Client: My target is a bacterial PAS/PAC domain: MVDFDTIAARLVTETEEAIIYATRDGIIRLWNGGSEKLFGYTAGEALGKSLDIIIPEKHRKAHWDGWDRVMESGETRYGSEPLNVPGIRADGSKMSLEFSITILKDDSGKIEGVAAFLRDVTANWDEKKALRIRIKELERQIEGH

The starting design is a 90-residue minibinder: SKKELAKRLKKLLKDQIEKIEKADKEAKEKGEKPEESKGFGFLSYKQVFVAKNILDLDIDDALELFDMNFEKFAKLPEAKEIYKEYLELL

Here is the predicted structure of the unmutated complex.
């Protein structure tokens, strides 16, 4: 007989969506199949590692400064609105990510860790930038008629 | 220039962060929930996270992160002006 906890674990494991969980110290404790596909690390490579492995080096300081503020404040009201950030894959290639977070608290109300639900929006972002360039070119042509 | 736009953006975001942090500190001293006591500073906690990241980045990366998340800042009139000027530099 399948209970709720078993179903929930299967959903996280079997979904195509990338799901990561990291503890307060930023150490990866859950890395599902969607995350393997998205980032190119196997669970064995990612578990126990810092979130640094998916953060481009030049963004790491800013990320951890913001992370530490969240952990210190205890604020969890991040809602469902996604955030957009650059990311990096195991092969070193750059990516554009859209993600939302769920902050998990223990019984005392302290933050235990952060679950992230991530999506690759690289193609969409690149297309948006290319379209802007094309629109600007067309506008110059109209102005010069 | 991109340098001038990044400077204006960072000043705007720093001022917004300071408003929110002051309101949060005052609410905490009164035993209130931070969001209940703060006036509308036009940034949510999600936006503060992104804003702090922007402050720590160099010119090009700061402007790109701002662009990626512009819809979150669009209610700030000065952010709209900065974005309009940024798009003209592309």
């Amino acid at each position: 007989m399948v209970d709720f906890d078993t179903i929930a674990a299967r959903l996280v494991t079997e979904t195509e969506e990338a799901i990561i969980y990291a503890t307060r110290d930023g150490i990866i404790r859950l890395w599902n199949g969607g995350s393997e596909k998205l980032f190119g690390y196997t669970a064995g490579e990612a578990l126990g590692k810092s979130l640094d492995i998916i953060i481009p080096e030049k963004h790491r300081k800013a990320h951890w400064d913001g992370w530490d503020r969240v952990m210190e404040s205890g604020e969890t009201r991040y809602g469902s609105e996604p955030l957009n950030v650059p990311g990096i894959r195991a092969d070193g290639s750059k990516m554009s990510l859209e993600f939302s977070i769920t902050i998990l608290k223990d019984d005392s109300g302290k933050i235990e860790g952060v679950a992230a639900f991530l999506r690759d929006v690289t193609a969409n972002w690149d297309e948006k930038k290319a379209l802007r360039i094309r629109i600007k070119e067309l506008e110059r042509q109209i102005e010069g008629h | 220039s991109k340098k001038e736009l990044a400077k204006r953006l960072k000043k705007l975001l720093k001022d917004q962060i300071e408003k929110i942090e002051k309101a949060d500190k005052e609410a905490k001293e009164k035993g209130e929930k931070p969001e209940e006591s703060k006036g509308f500073g036009f940034l949510s906690y999600k936006q503060v996270f992104v804003a702090k990241n922007i402050l720590d980045l160099d010119i090009d990366d700061a402007l790109e992160l701002f662009d990626m998340n512009f819809e979150k800042f669009a209610k700030l009139p000065e952010a709209k002006e900065i974005y309009k000027e940024y798009l003209e530099l592309l």

What does the site look like?

Consultant: All structures and binding outcomes here are computed, not measured. Binder helix 2 lies against target A62, G66, Y78 and L83. Helix 3 follows the target strand around N84 and reaches W125, while helix 4 meets the target's positively charged R132 and K136.

Client: How does the mutant Y45D/K72N/Y83E/L87D compare with the start?

Consultant: Predicted affinity decreases. Binder D45, E83 and D87 form salt bridges among target R77, R132 and K136, but two aromatic rings go, as does binder K72's hydrogen bond to the target P82 backbone. The new charge pairs may not repay those losses. The start remains the current lead.

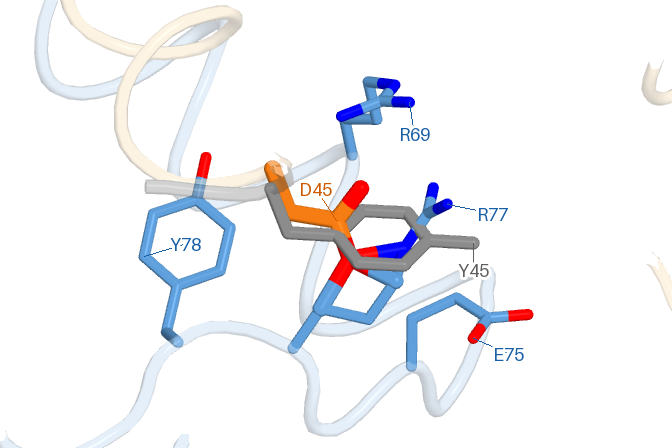
Y45D near target R69, E75, R77 and Y78, with the old side chain gray, the new one orange and target residues blue. Each close-up shows one of several predicted models, with close polar atoms joined by dashes; the discussion ignores those that don't recur across predictions.

Client: What about Y83R alone?

Consultant: Predicted binding is far weaker, with no reliable placement of the binder. Its Y83, in helix 4, hydrogen-bonds to target R132, and an arginine there probably repels that partner.

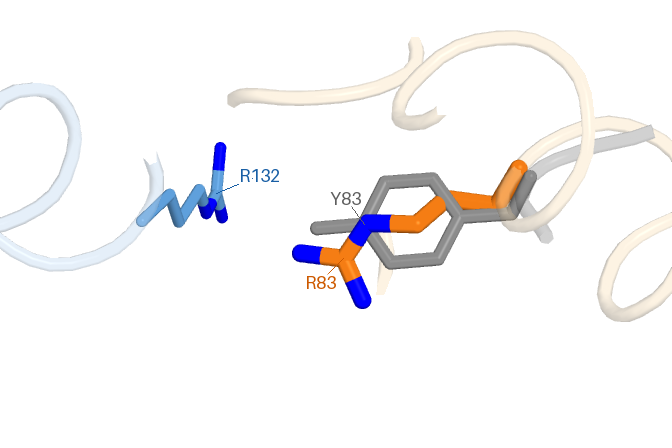
Y83R beside target R132.

Client: And N69L, in helix 3?

Consultant: It is predicted to impair binding severely, and the docking becomes uncertain. Binder N69 hydrogen-bonds to the backbone of target N84. Leucine is similar in size but lacks the amide, which suggests that this bond is an anchor.

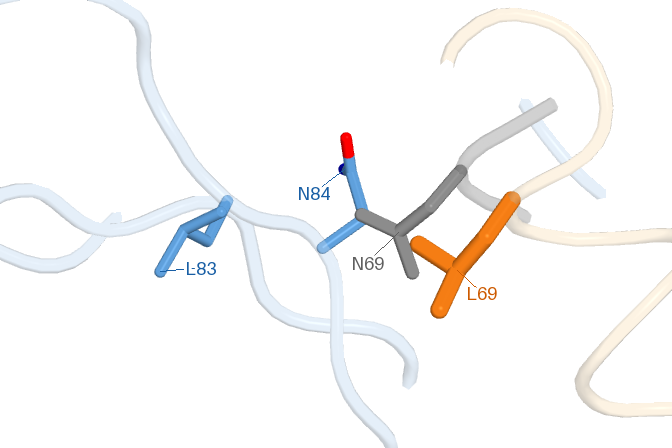
N69L with target L83 and N84.

Client: What does K46I/D56M/D61E/M68Q do?

Consultant: The modelled interaction gets much weaker. Binder I46 trades target E81 for L83, M56 only grazes the surface, and E61 keeps the salt bridge to target K58. Binder Q68 hydrogen-bonds to target S96 but gives up methionine's contact with N84, V85 and P86. That lost packing may matter, though no single mutation can be blamed.

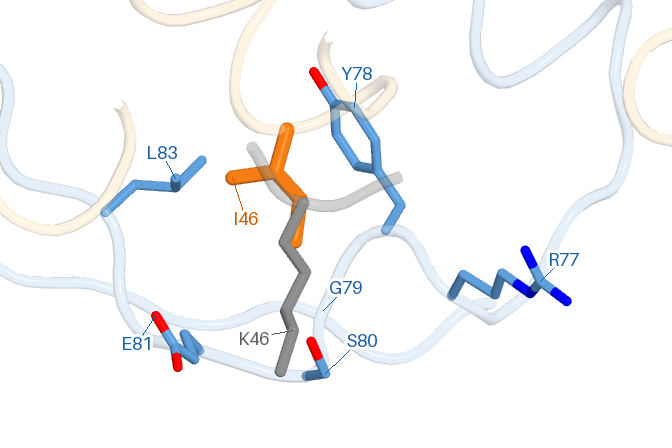
K46I near target Y78, E81 and L83.

Client: How does V50M fare?

Consultant: Predicted affinity is essentially unchanged. In helix 2, methionine rests against target L83, which valine only brushes, but the closer contact brings no evident benefit. The mutation is not kept.

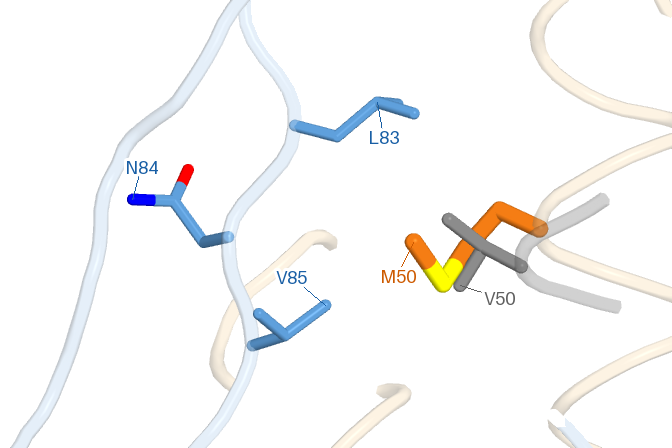
V50M alongside target L83, N84 and V85.

Client: What happens with D24S/P34Y/D56Y/D67G?

Consultant: It underperforms badly in silico and yields no dependable complex. Glycine removes the side chain with which binder D67 touches target W125 and pairs with R132, and it may loosen helix 3. The other mutations could also contribute.

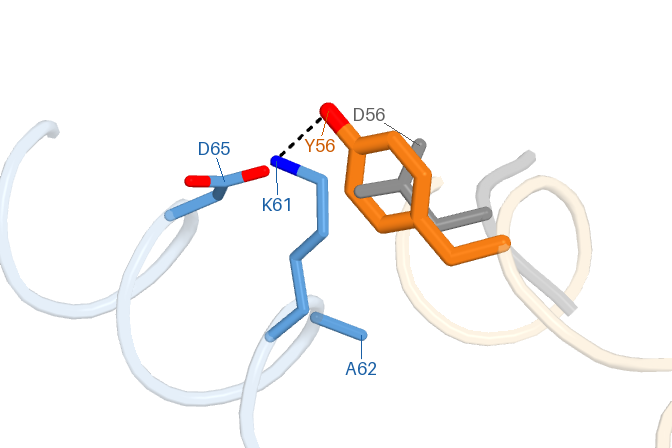
D56Y near target K61, A62 and D65.

Client: And D67E by itself?

Consultant: Predicted binding is weaker. Glutamate still touches target W125, but the salt bridge to R132 disappears. The longer side chain presumably misplaces an otherwise suitable charge.

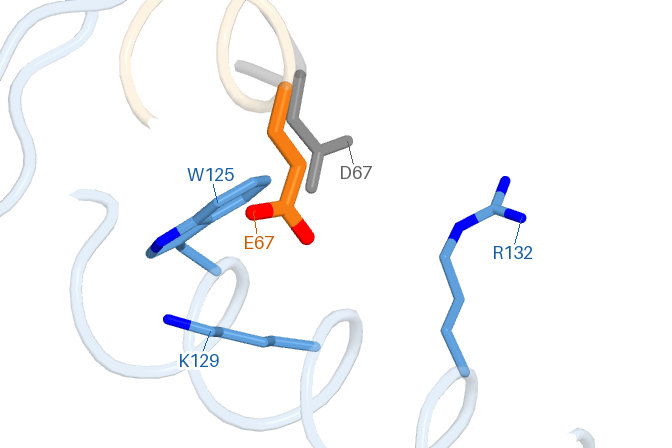
D67E with target W125, K129 and R132.

Client: What about N53H, in helix 2?

Consultant: Predicted affinity increases. Histidine keeps asparagine's contact with target A62, adds H63 and hydrogen-bonds to H59. A polar ring seems to suit this patch by both filling space and bonding, even though binder D61 loses its salt bridge to target K58. This mutant becomes the current lead.

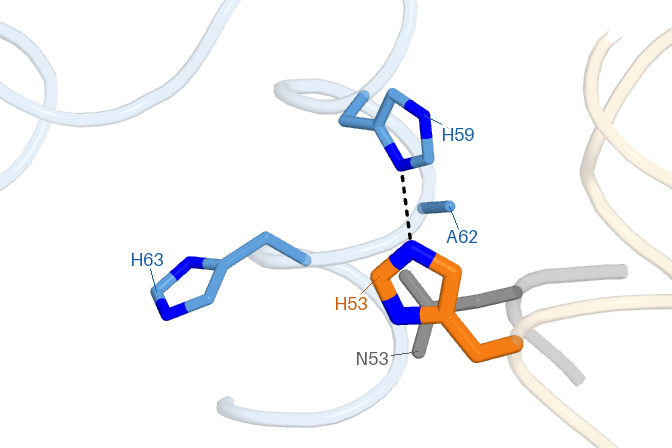
N53H among target H59, A62 and H63.

Client: On that lead, what does Q47W/H53N/M68N/K72F do?

Consultant: Predicted affinity decreases sharply, and no trustworthy binding geometry emerges. The mutant undoes the new histidine, shortens binder M68 beside target W125, and removes the lysine that bonds to the target P82 backbone. Any of these could hurt, as could the bulky binder W47.

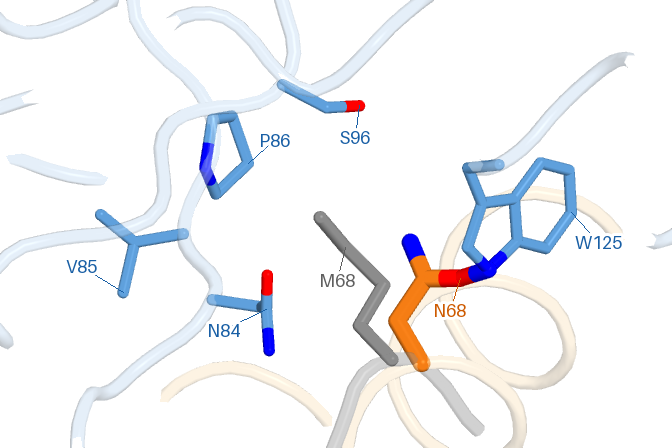
M68N near target N84, V85, P86, S96 and W125.

Client: How does Y45F/K46A/F49Y/D56P fare?

Consultant: It outperforms the current lead in silico. The binder shifts, and its F45 meets target G66, V70 and Y78 instead of E75 and R77. Binder Y49 retains target G66 and L83, hydrogen-bonds to H63 and reaches V85 and F99. Binder F42 also settles against target Y78 and E81.

Binder A46 and P56 make little contact, though replacing D56 removes both a like-charge approach to target D65 and a salt bridge to R69. Better seating of the aromatic rings is a plausible explanation, but the mutations' effects are not separated. All four carry forward in the new current lead.

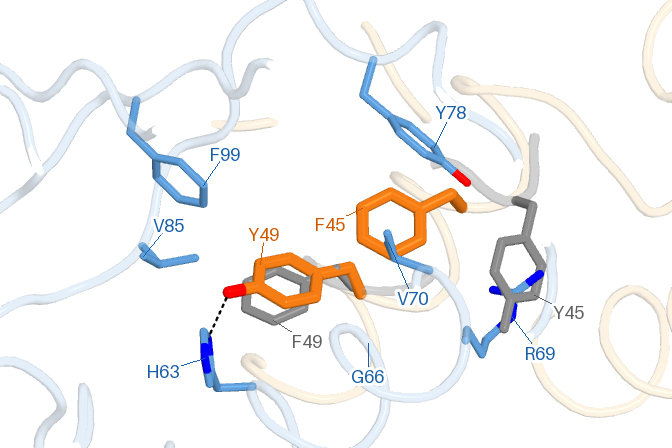
F49Y and Y45F near target H63, G66, V70, Y78, V85 and F99, with the old binder overlaid on the new pose.

Client: What about N69Y?

Consultant: The modelled interaction gets far weaker, leaving the binder's position unresolved. As with leucine, the amide that bonds to the target N84 backbone is gone. Tyrosine's hydroxyl probably sits too far out to substitute.

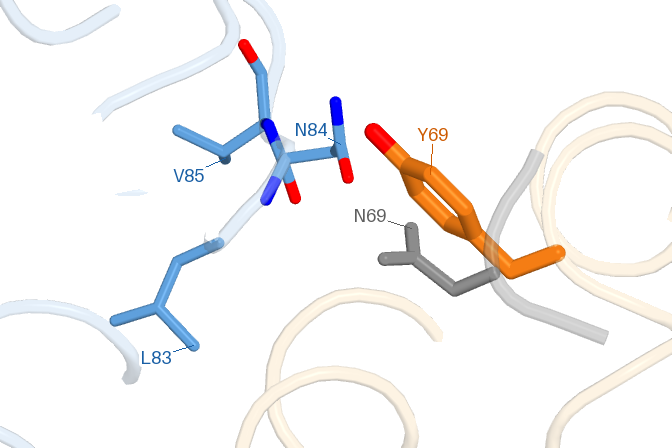
N69Y beside target L83, N84 and V85.

Client: And K28Y/F42K/Y49L/E64F?

Consultant: This is predicted to impair binding greatly. Of tyrosine's partners, binder L49 keeps only target L83. Binder K42 exchanges ring packing for a hydrogen bond to target S80, and positions 28 and 64 lose their salt bridges to target E72 and K129. The losses probably add up.

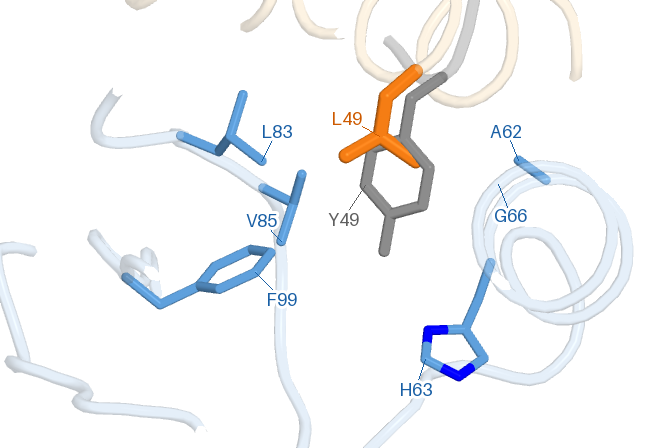
Y49L with target H63, G66, L83, V85 and F99.

Client: What happens with D24Q/F42D/V48E/H53V?

Consultant: Predicted binding is much weaker. Binder E48 takes over from D24 in pairing with target R69, but binder D42 has no lasting contact, and V53 touches target H59 without a hydrogen bond. A relocated salt bridge apparently cannot make up for the missing rings.

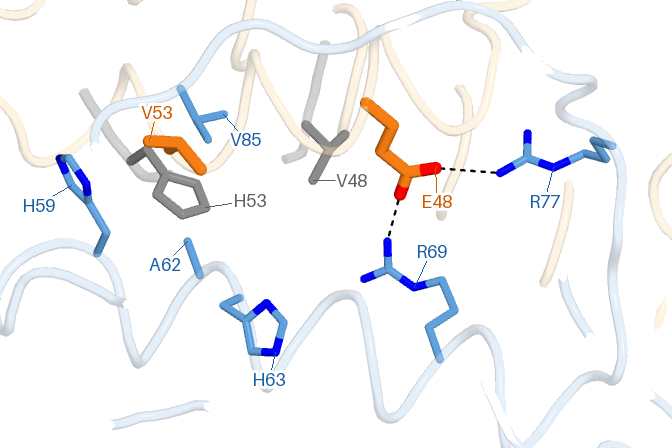
H53V and V48E near target H59, A62, H63 and R69.

Client: What does E64W do alone?

Consultant: Predicted affinity decreases. In helix 3, glutamate hydrogen-bonds to target W125 and pairs with K129. Tryptophan lies against both but makes neither bond, so this spot seems to favor charge over bulk.

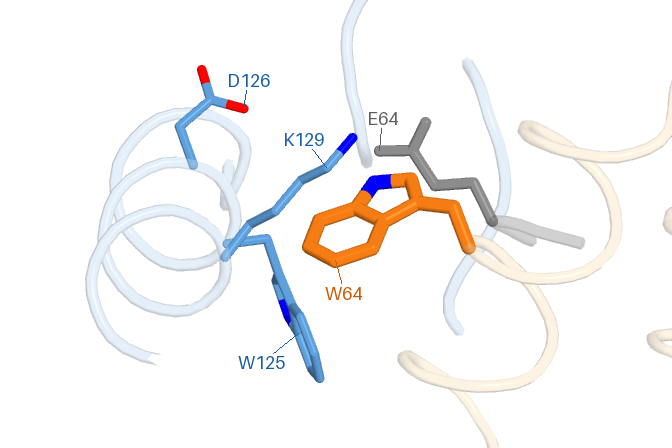
E64W beside target W125, D126 and K129.

Client: How about D24E/F40L/Y49L/H53N?

Consultant: It underperforms in silico by a wide margin. Binder E24 preserves the salt bridge to target R69, and position 40 has little contact to lose. The likelier causes are binder L49, which disengages, and N53, which only skims target H59 and A62.

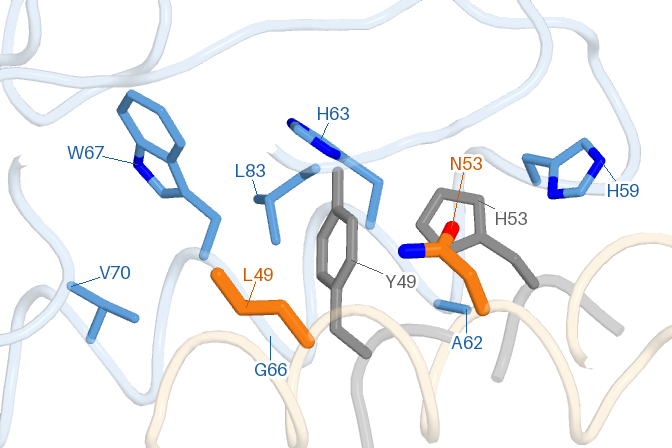
Y49L and H53N with target H59, A62, H63, G66 and L83.

Client: And P34D?

Consultant: Predicted binding stays about the same. This loop proline only brushes target E75 and R77, and aspartate finds no stable partner, so the position looks peripheral. The current lead keeps proline.

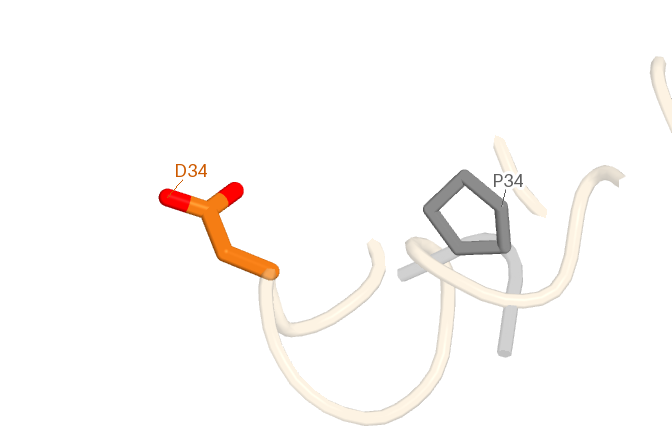
P34D with the old binder overlaid on the new pose and no target residue close enough to draw.

Client: What does I17V/D24E/F42G/H53S do?

Consultant: The modelled interaction gets much weaker. The helix 1 positions, 17 and 24, behave as before. Binder G42, however, loses target Y78, E81 and L83, while binder S53 scarcely reaches target H59 and A62. Small residues probably leave these surfaces uncovered.

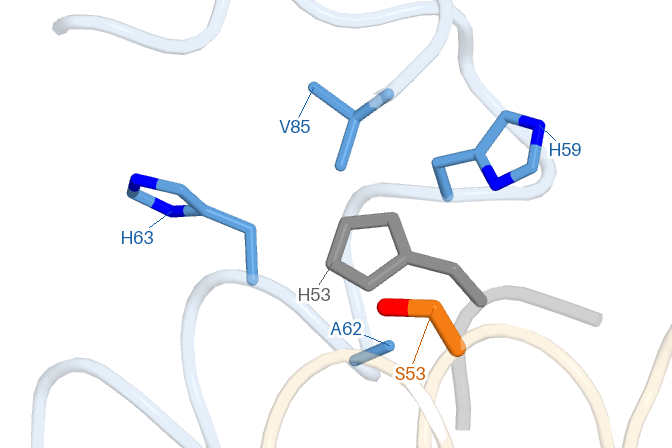
H53S near target H59, A62, H63 and V85.

Client: How does I20F/Y49W/L65E/E88Q fare?

Consultant: Predicted affinity decreases steeply. Binder W49 packs broadly but lacks the hydrogen bond to target H63, and binder F42 loses target Y78 and E81. Binder E65 puts a charge against nonpolar target P86, and position 88 drops its backbone bond to target K136. Each could contribute, despite binder F20's closer contact with target R69.

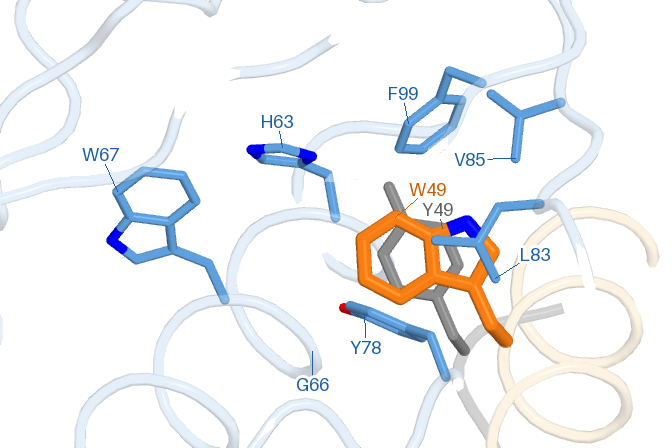
Y49W among target H63, G66, Y78, L83, V85 and F99.

Client: Which design is best overall?

Consultant: The one carrying Y45F/K46A/F49Y/N53H/D56P. Its predicted binding is far stronger than the start's, and its interface is modelled with confidence.

Its sequence is: SKKELAKRLKKLLKDQIEKIEKADKEAKEKGEKPEESKGFGFLSFAQVYVAKHILPLDIDDALELFDMNFEKFAKLPEAKEIYKEYLELL

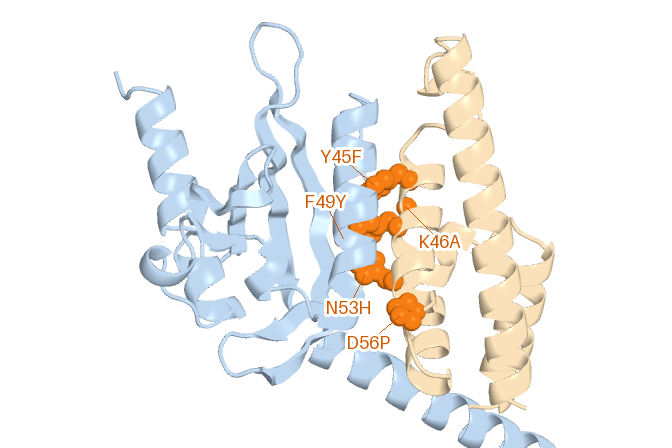
The final complex, with the target pale blue, the binder pale orange and side chains that differ from the start as orange spheres.

Client: So what does this target want from a binder?

Consultant: The predictions favor an aromatic face on binder helix 2: F42 and F45 around target Y78, Y49 hydrogen-bonding to target H63, and H53 against target H59. Of these, only the histidine's benefit is isolated by a single mutation.

In binder helix 3, they favor asparagine at 69 for the target N84 backbone, glutamate at 64 for target W125 and K129, and aspartate at 67 for target R132, which binder Y83 also bonds to. Nonpolar L65 and M68 and the backbone-bonding K72 look useful on the binder too, though that evidence comes from combined mutations.

They disfavor shrinking the helix 2 rings, placing a positive charge by target R132, and trading well-placed polar groups for hydrophobic bulk. Extra contacts or salt bridges alone do not ensure stronger predicted binding.